# Substitutions in a nanobody designed against phosphoglycerate mutase

The target was phosphoglycerate mutase (2,3-diphosphoglycerate-dependent) from Sphingomonadaceae.

Target sequence: MIDMNDTEQHLKARERWPSVLWLIRHGQSAGNVARDMAMAAGDLRIALDHRDVDVPLSGLGREQARALGHWFASGEEGGRPEIVLASPYARAVQTAELFREAGGCSPALRICVDERLREKEFGILDGLTTLGIREFQPEQADFRKVLGKFYHRPPGGESWVDVIFRLRALLDTVSLHYAGKRVMIVAHQVVVLCLRYIIEHMTEADILAIDREGDIANCAITQYRLERGGPGDGELVLERFNVVAPMIREGTPATREPDQMVAARG

Starting nanobody, numbered sequentially along the chain: QVQLQESGGGLVQPGGSLRLSCAASGSISSFIDMGWYRQPPGKQREWVATIFNFGAIQYADSVKGRFAISRDNAKNTVYLQMNDLKPEDTAVYYCNAMRSFRESWGQGTQVTVSS

Predicted starting complex, target first:
Amino acid sequence: MIDMNDTEQHLKARERWPSVLWLIRHGQSAGNVARDMAMAAGDLRIALDHRDVDVPLSGLGREQARALGHWFASGEEGGRPEIVLASPYARAVQTAELFREAGGCSPALRICVDERLREKEFGILDGLTTLGIREFQPEQADFRKVLGKFYHRPPGGESWVDVIFRLRALLDTVSLHYAGKRVMIVAHQVVVLCLRYIIEHMTEADILAIDREGDIANCAITQYRLERGGPGDGELVLERFNVVAPMIREGTPATREPDQMVAARG
Amino acid sequence: QVQLQESGGGLVQPGGSLRLSCAASGSISSFIDMGWYRQPPGKQREWVATIFNFGAIQYADSVKGRFAISRDNAKNTVYLQMNDLKPEDTAVYYCNAMRSFRESWGQGTQVTVSS
């Protein structure tokens, strides 16, 4: 008689995850620069006429993406990605494209756009600075104090929980189609943090503590490796978080744009 | 399609100055940024400076304080004033402009700093 419990455990422990997963925050964007300028000037609104989805990389951001490509081409990561998933946002797609070009990857390496990787939506808070939110949307500022960053959902926007929900679906797709592959995801600060929350089985308090310690640098590498042989065979384990070595080696300035504020994302 | 044409390159002694120009063939109002890159001999192209349509300016650390980027929207032209030039500034300088998903590049102009 076959032991159904042993077979079931063996199937569950079988390869369901990438062998390596790289999470990349997009390079510095024109939106990051505009937000910093508006905040420093004490402005209520961010002076940018583009939809956030259409906001491209800055000149420096393009250089950061190239530095990332050169880093992978040098062999420092032990191989190039076989699969690249990107947010549909211009800054993420451009980061992936410049990485592919500078990394000496095949032009045939497909960059798979997935809308589930899009930036957290800010709804009626979009385009406002911290001061602008207090001036134009004071009730939302009050709700955020009560509900916290994790649960507050601005009208027309998302909470972190909403982002987590769509990212669980994204990871299910990854587990179904890209087991054993080297996978790169190019997306946004909140997306990287919410993926950490899911993969590492965190609490709200755990991930908010990480968020408070600092912003994820533009083009920073967060890396997981598949580990086997433990009680929970076949799980992704964090090896590195928020690594800027590609920029440091190339002498390209590393930048950090705050992303947990109620101001527009960049 | 907007075309970018650089001018103003040449040979200059260390400590000298040059002003580069980048003329666009059409309206530049749709570009979120314009800027300059350079490719030193035998090296990768590197970013130099960016000017945004909302007024912000950024410089690479290696040129900060020596170079000044400016923009004349009426003439559809971006300038790079390069002062206190050093031999390591020797490169082909390229003008660049960015729209949502599309970069536009000029053909480049040679700057040589040599004693």
């Amino acid at each position: 008689m076959i032991d159904m419990n042993d077979t079931e455990q063996h199937l569950k422990a079988r390869e369901r995850w990438p062998s390596v997963l790289w999470l990349i925050r997009h390079g510095q964007s024109a939106g990051n620069v505009a937000r910093d300028m508006a905040m420093a000037a004490g402005d209520l609104r961010i002076a940018l006429d583009h939809r956030d989805v259409d906001v491209p990389l800055s000149g420096l951001g393009r250089e950061q993406a190239r530095a990332l490509g050169h880093w992978f081409a040098s062999g420092e990561e032990g191989g190039r990605p076989e699969i690249v998933l990107a947010s549909p946002y211009a800054r993420a797609v451009q980061t992936a494209e410049l990485f592919r070009e500078a990394g000496g990857c095949s032009p045939a390496l497909r960059i798979c756009v997935d809308e589930r990787l899009r930036e957290k939506e800010f709804g009626i808070l979009d385009g406002l600075t911290t001061l602008g939110i207090r001036e134009f949307q004071p009730e939302q500022a009050d709700f955020r104090k009560v509900l916290g960053k994790f649960y507050h959902r601005p009208p027309g926007g998302e909470s972190w929980v909403d982002v987590i929900f769509r990212l669980r679906a994204l990871l299910d797709t990854v587990s179904l189609h890209y087991a054993g592959k080297r996978v790169m995801i190019v997306a946004h600060q909140v997306v990287v943090l919410c993926l950490r929350y899911i993969i590492e089985h965190m609490t709200e308090a755990d991930i908010l503590a990480i968020d408070r310690e600092g912003d994820i640098a533009n083009c920073a590498i967060t890396q997981y490796r598949l580990e086997r042989g433990g009680p929970g065979d076949g799980e992704l384990v964090l090896e590195r978080f928020n690594v800027v070595a590609p920029m440091i080696r190339e002498g390209t300035p590393a930048t950090r744009e705050p992303d947990q504020m109620v101001a527009a994302r960049g | 399609q907007v075309q970018l044409q650089e001018s103003g390159g040449g040979l200059v002694q260390p400590g000298g100055s040059l002003r580069l120009s980048c003329a666009a063939s059409g309206s530049i109002s749709s570009f979120i940024d314009m800027g300059w890159y350079r490719q030193p001999p035998g090296k990768q192209r590197e970013w130099v400076a960016t000017i945004f349509n909302f007024g912000a300016i950024q410089y690479a650390d290696s040129v900060k304080g020596r170079f000044a980027i400016s923009r004349d929207n009426a003439k559809n032209t971006v300038y790079l004033q390069m002062n206190d030039l050093k031999p390591e500034d020797t490169a082909v300088y390229y003008c660049n402009a960015m729209r949502s998903f599309r970069e536009s590049w000029g053909q480049g102009t040679q700057v040589t700093v040599s004693s």

All structures and binding outcomes below were computed predictions, and none was measured.

## 1. N96W

Binder N96, in CDR3, formed a hydrogen bond with target R62. N96W was evaluated for its effect on binding, and the predicted call was strongly unfavorable. No reliable binding arrangement emerged, so the starting design remained the parent. The bulky indole may not have fitted where the small amide had met the arginine.

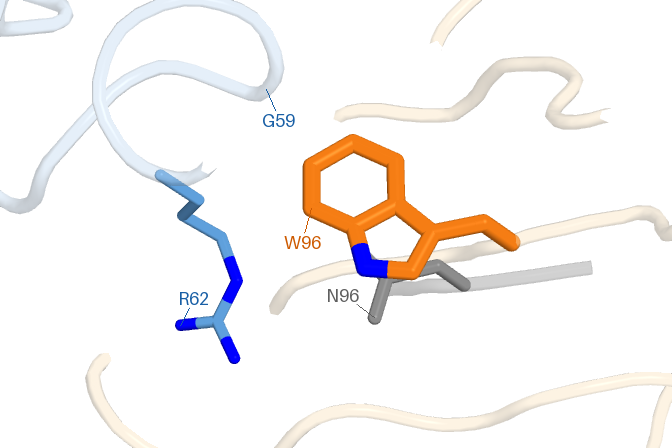
N96W near target G59 and R62, with the old side chain in gray, the new one in orange and target residues in blue. Only one of the repeated predictions is pictured each time, with dashes for its possible hydrogen bonds; the description keeps to bonds found in a majority of the models.

## 2. F101R

Binder F101, also in CDR3, rested against target A90. F101R was expected to improve binding and was carried forward. The arginine kept that contact, formed a salt bridge with target D54 and hydrogen-bonded to the backbone of target V53 and P88. The backbone of binder R99 also gained a hydrogen bond to target H50. In this parent, the gain plausibly came from reaching polar groups that a phenyl ring could not bond with.

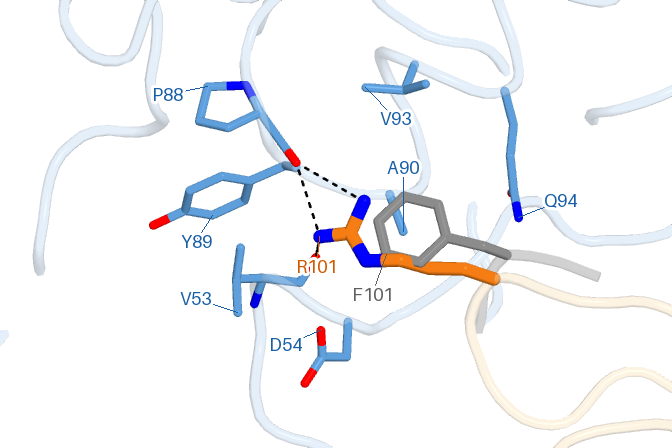
F101R with target V53, D54, P88 and A90.

## 3. I32Q

Binder I32, in CDR1, lay against target A30, L48, H50 and P56. I32Q was predicted to make the nanobody a looser binder than the parent and was dropped. Glutamine retained only the P56 contact, while binder W47 and M98 lost packing elsewhere. A polar amide probably suited this largely nonpolar patch less well than isoleucine did.

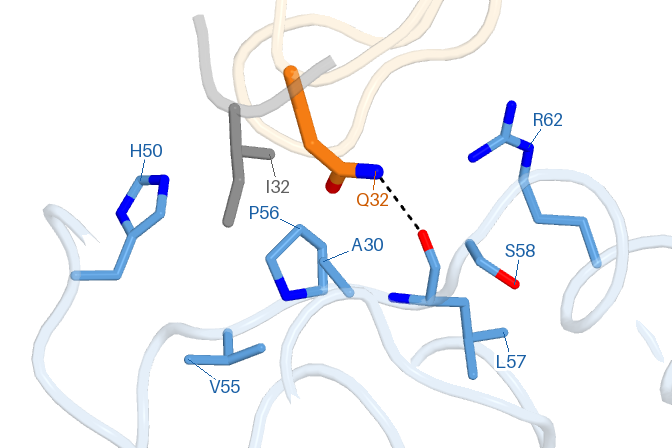
I32Q with target A30, H50 and P56.

## 4. R99Q

Binder R99, in CDR3, hydrogen-bonded to target H50 through its backbone. For R99Q, the predicted call was no effect on binding, and the parent was kept. Glutamine made no persistent target contact, suggesting that neither the backbone bond nor the positive charge contributed much.

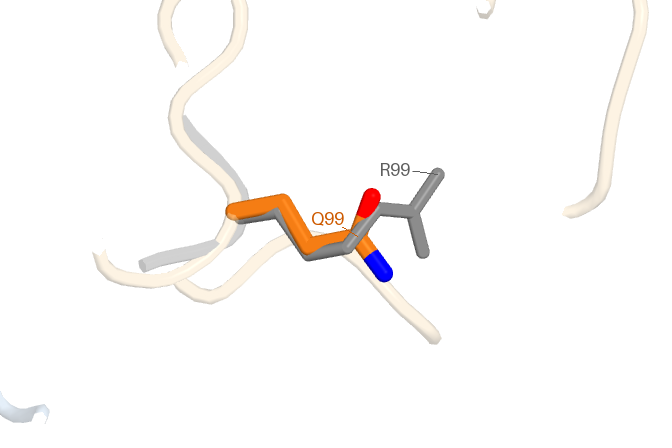
R99Q, with no target residue near enough to be drawn.

## 5. S100V

Binder S100, in CDR3, hydrogen-bonded to the backbone of target D54 and, through its own backbone, to target Q94. With S100V in place, the nanobody was modelled to bind more loosely, and serine was retained. Valine leaned on D54 without these bonds, and the link from binder R99 to target H50 disappeared. Branching close to the backbone may have constrained the loop, although the contacts did not establish this.

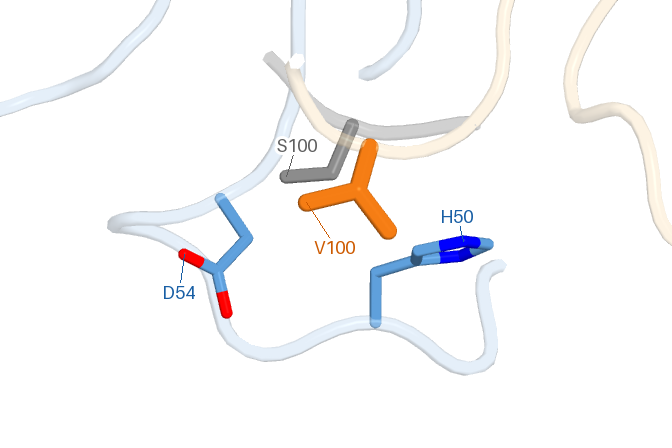
S100V with target H50 and D54.

## 6. F54H

Binder F54, in CDR2, nestled against A30, V33, A34 and M37 on a target helix and L48 on a target loop. F54H was annotated as making predicted binding far worse and was discarded. The variant could not be placed on the target with confidence. Histidine, though aromatic, was probably too small and polar for this hydrophobic surface.

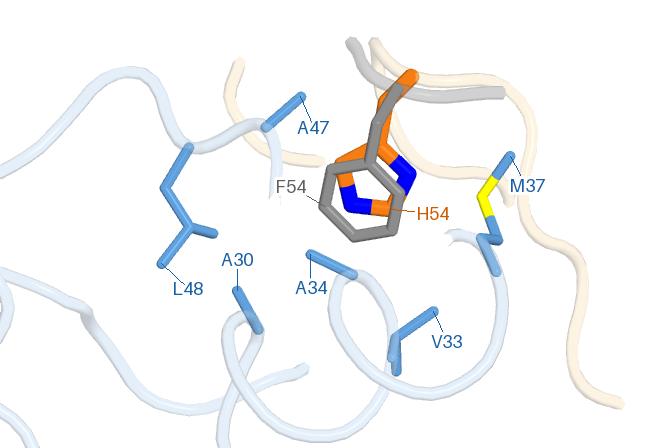
F54H with target A30, V33, A34, M37 and L48.

## 7. S100L

S100L replaced the binder serine that bonded to target D54 and Q94. Its computed effect on binding was neutral, and the parent stood. Leucine lay against target H50 and D54 and preserved the backbone bond to Q94, while several other contacts shifted. The position evidently had room for a larger nonpolar residue, perhaps because leucine branches farther from the backbone than valine.

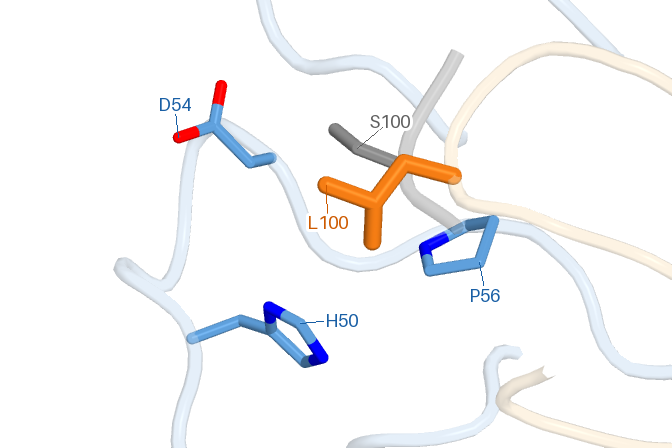
S100L with target H50, D54 and P56.

## 8. S100N

S100N put an amide in place of the same binder serine, the partner of target D54 and Q94. It was expected to leave binding as it was and was not adopted. Asparagine held no lasting contact, although the backbone of binder R101 picked up a bond to target Q94. The serine's hydrogen bonds thus appeared dispensable, and their loss alone was unlikely to explain the valine result.

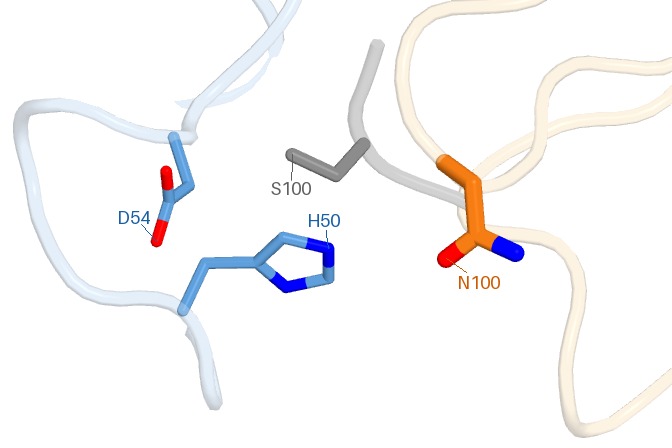
S100N with target H50 and D54.

## 9. F54S

F54S removed the binder ring that covered target A30, V33, A34, M37 and L48. The variant was predicted to be a much looser binder than the parent and was set aside. No dependable model of the complex was obtained. A short, polar side chain presumably left the hydrophobic patch uncovered.

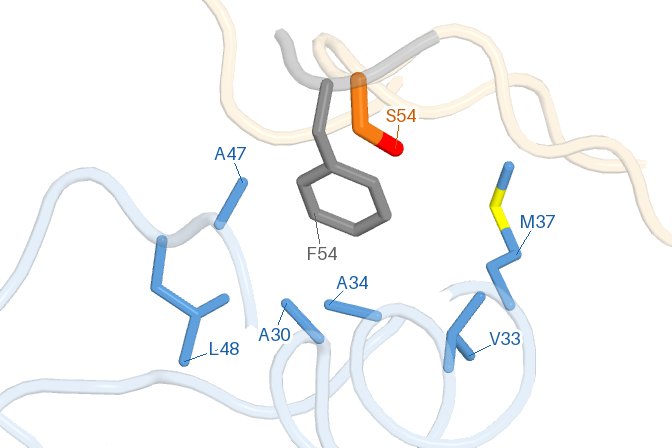
F54S with target A30, V33, A34, M37 and L48.

## 10. F54W

F54W enlarged the binder ring that sat between target L48 and the helix bearing A30, V33, A34 and M37. The predicted call was reduced binding, so phenylalanine stayed. Tryptophan kept most of the packing but lost M37, and binder R99 lost its bond to target H50. The penalty was milder than for histidine or serine, consistent with a large hydrophobic ring that covered the patch but matched its shape imperfectly.

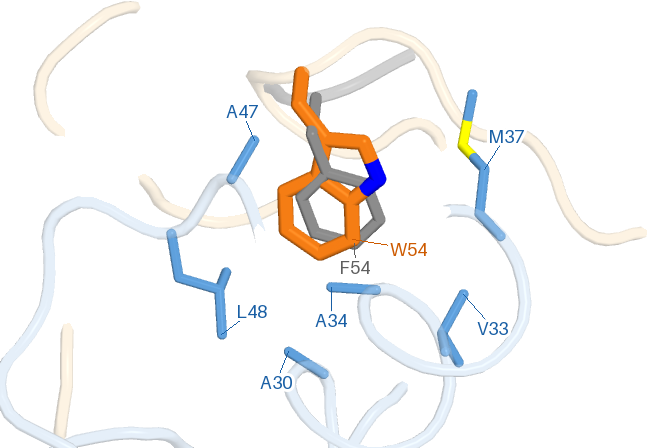
F54W with target A30, V33, A34, M37 and L48.

## 11. F54L

F54L placed an aliphatic side chain where the binder ring met target A30, V33, A34, M37 and L48. With this substitution, the nanobody was computed to bind far more loosely, and the parent was unchanged. Leucine reached only L48, and binder I32, W47 and M98 also lost packing. Hydrophobicity alone seemed insufficient without the breadth of a ring.

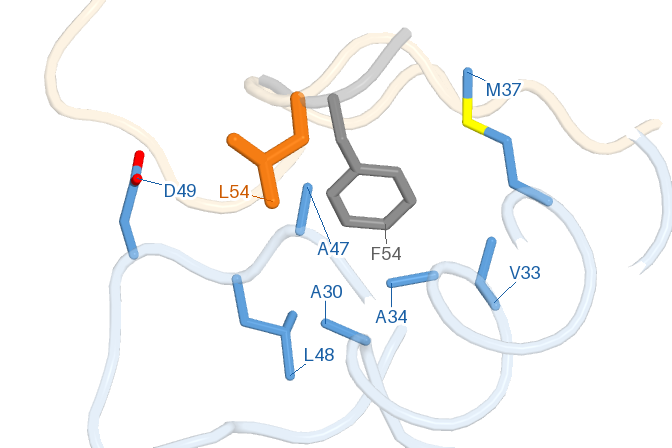
F54L with target V33, A34, M37 and L48.

## 12. M98P

Binder M98, in CDR3, rested on target P56. M98P was annotated as making predicted binding worse and was not kept. Proline touched target R62 instead, and binder R99, S100 and R101 lost hydrogen bonds to target H50, D54 and V53, respectively. This run of losses suggested that proline's rigid backbone had reshaped the loop.

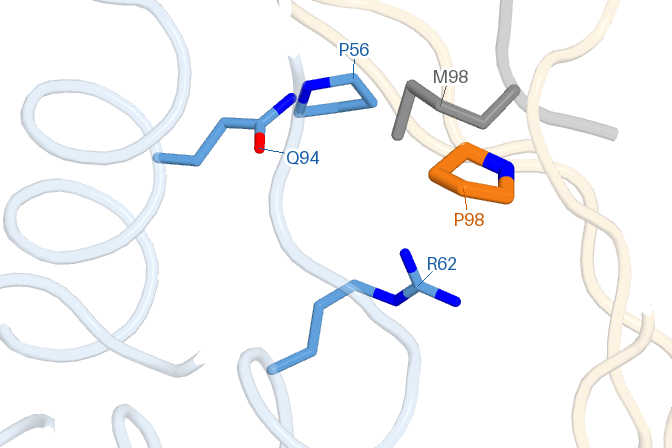
M98P with target P56, R62 and Q94.

## 13. M98Q

M98Q exchanged the binder methionine on target P56 for a polar residue of similar length. The predicted effect on binding was favorable, and the variant became the parent. Glutamine preserved the P56 packing and added hydrogen bonds to target R62, Q94 and the L57 backbone. Binder S100 traded its earlier bonds for a backbone bond to target H50, which binder R99 released. The amide probably helped by engaging polar neighbors while filling much the same space.

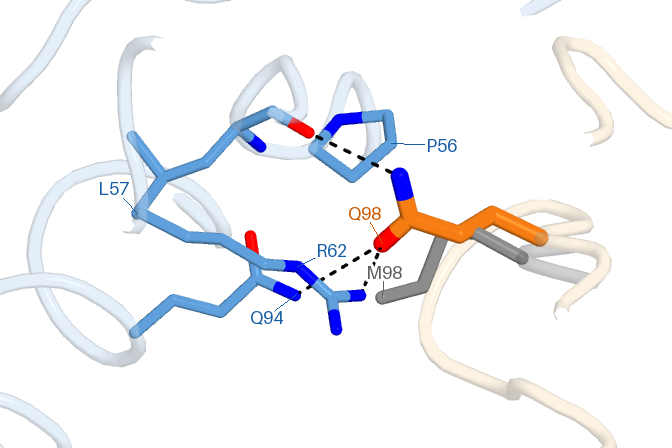
M98Q with target P56, L57, R62 and Q94.

## 14. R101F

Binder R101 paired with target D54, bonded to the backbone of target V53 and P88, and touched target A90. R101F, which restored the starting residue, was expected to leave binding about the same, and arginine was retained. Phenylalanine lay against target D54, P56, A90 and Q94, while binder D33 regained the salt bridge to target R62 seen in the starting design. With binder Q98 present, these contacts may have offset the lost bonds, so arginine's earlier advantage appeared to depend on context.

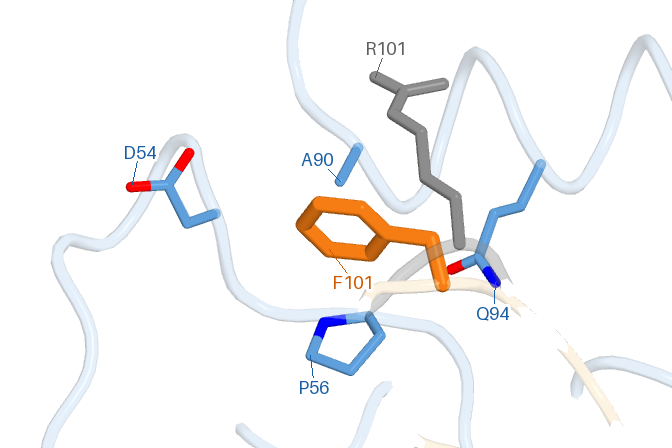
R101F, with the old binder overlaid on the new pose, beside target D54, P56, A90 and Q94.

## 15. D33Q

In the parent, binder D33, in CDR1, only grazed target L57. D33Q was predicted to give a tighter binder and was carried forward. Glutamine hydrogen-bonded to the L57 backbone, while binder Q98 gave up its bonds to that backbone and to target Q94. The bond to target H50 returned from binder S100 to R99. The longer, neutral side chain may have suited the backbone better than a poorly engaged carboxylate, but the contacts were largely exchanged and only partly explained the gain.

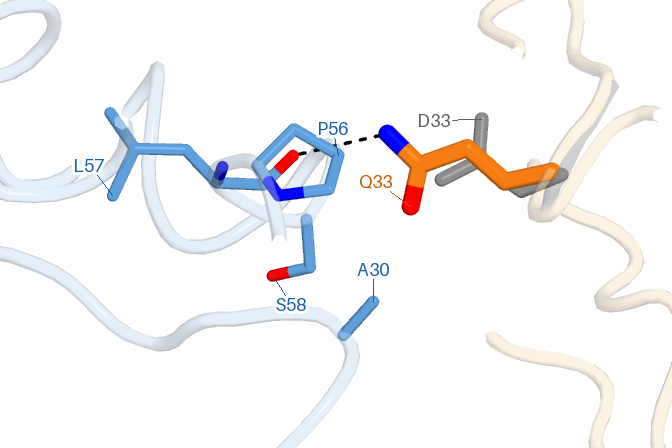
D33Q with target A30, P56, L57 and S58.

## 16. R99L

Binder R99 again met target H50 through its backbone. For R99L, the predicted call was no change in binding, and the parent was kept. Leucine made only glancing contact with H50. Together with the glutamine result, this suggested that the side chain mattered little here.

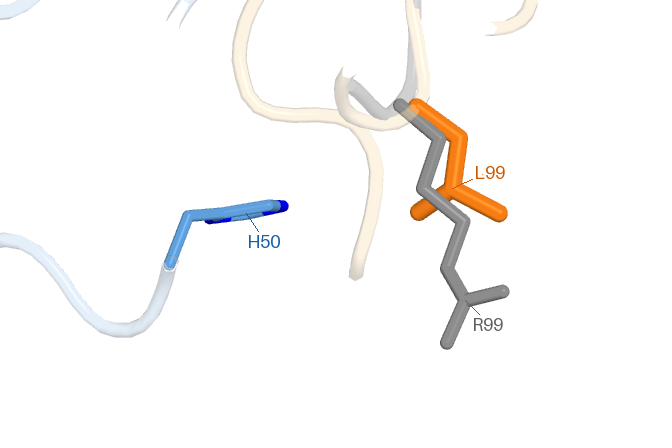
R99L with target H50.

## 17. F54L

F54L was repeated in the current parent, where the binder ring contacted target V33, A34, M37 and L48. Once substituted, the nanobody was modelled to bind far more loosely, and phenylalanine was retained. Leucine touched target A34, M37 and A47 but missed V33 and L48, while binder A56 came against target M37. As in round 11, leucine seemed unable to span the whole patch.

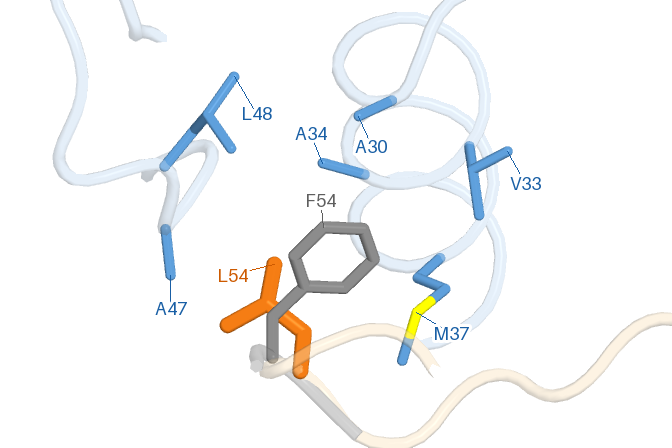
F54L in the later parent, with target V33, A34, M37, A47 and L48.

## Final design

The best design carried D33Q+M98Q+F101R. It had a confidently modelled interface and was predicted to bind far better than the starting nanobody.

Final sequence: QVQLQESGGGLVQPGGSLRLSCAASGSISSFIQMGWYRQPPGKQREWVATIFNFGAIQYADSVKGRFAISRDNAKNTVYLQMNDLKPEDTAVYYCNAQRSRRESWGQGTQVTVSS

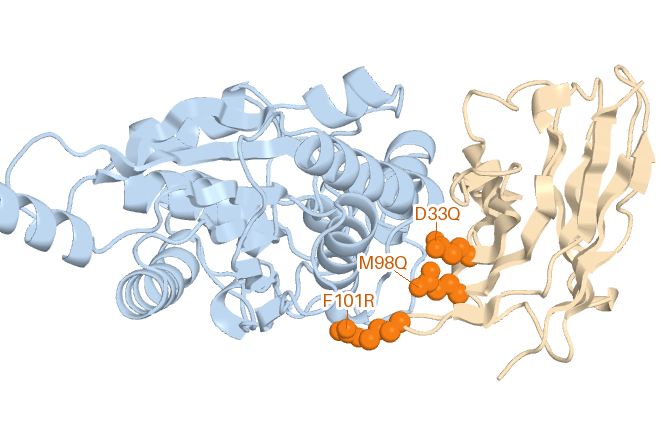
The final complex, with the target in pale blue, the binder in pale orange and side chains that differ from the start as orange spheres.

## What the predictions favored

The predictions favored hydrophobic anchors with polar contacts alongside. Binder position 54 needed phenylalanine against target V33, A34, M37 and L48, and isoleucine outperformed glutamine at binder position 32, against target A30, L48, H50 and P56. Glutamine was favored at binder positions 33 and 98, where it bonded to the target's L57 backbone and R62, respectively. Arginine at binder position 101 paired with target D54, although phenylalanine did about as well once Q98 was present.

Other contacts were never varied, so their importance remained untested. Binder Y37 and E103 engaged target R62, binder W47 lay on target G59, L60 and E63, binder F52 covered target A30, V33 and S58, and binder Q58 bonded to target Q28.

Binder position 99 tolerated glutamine or leucine, and position 100 leucine or asparagine, without predicted gain. The predictions argued against glutamine at binder position 32, proline at 98, valine at 100 and, most strongly, tryptophan at 96 or a smaller side chain in place of F54.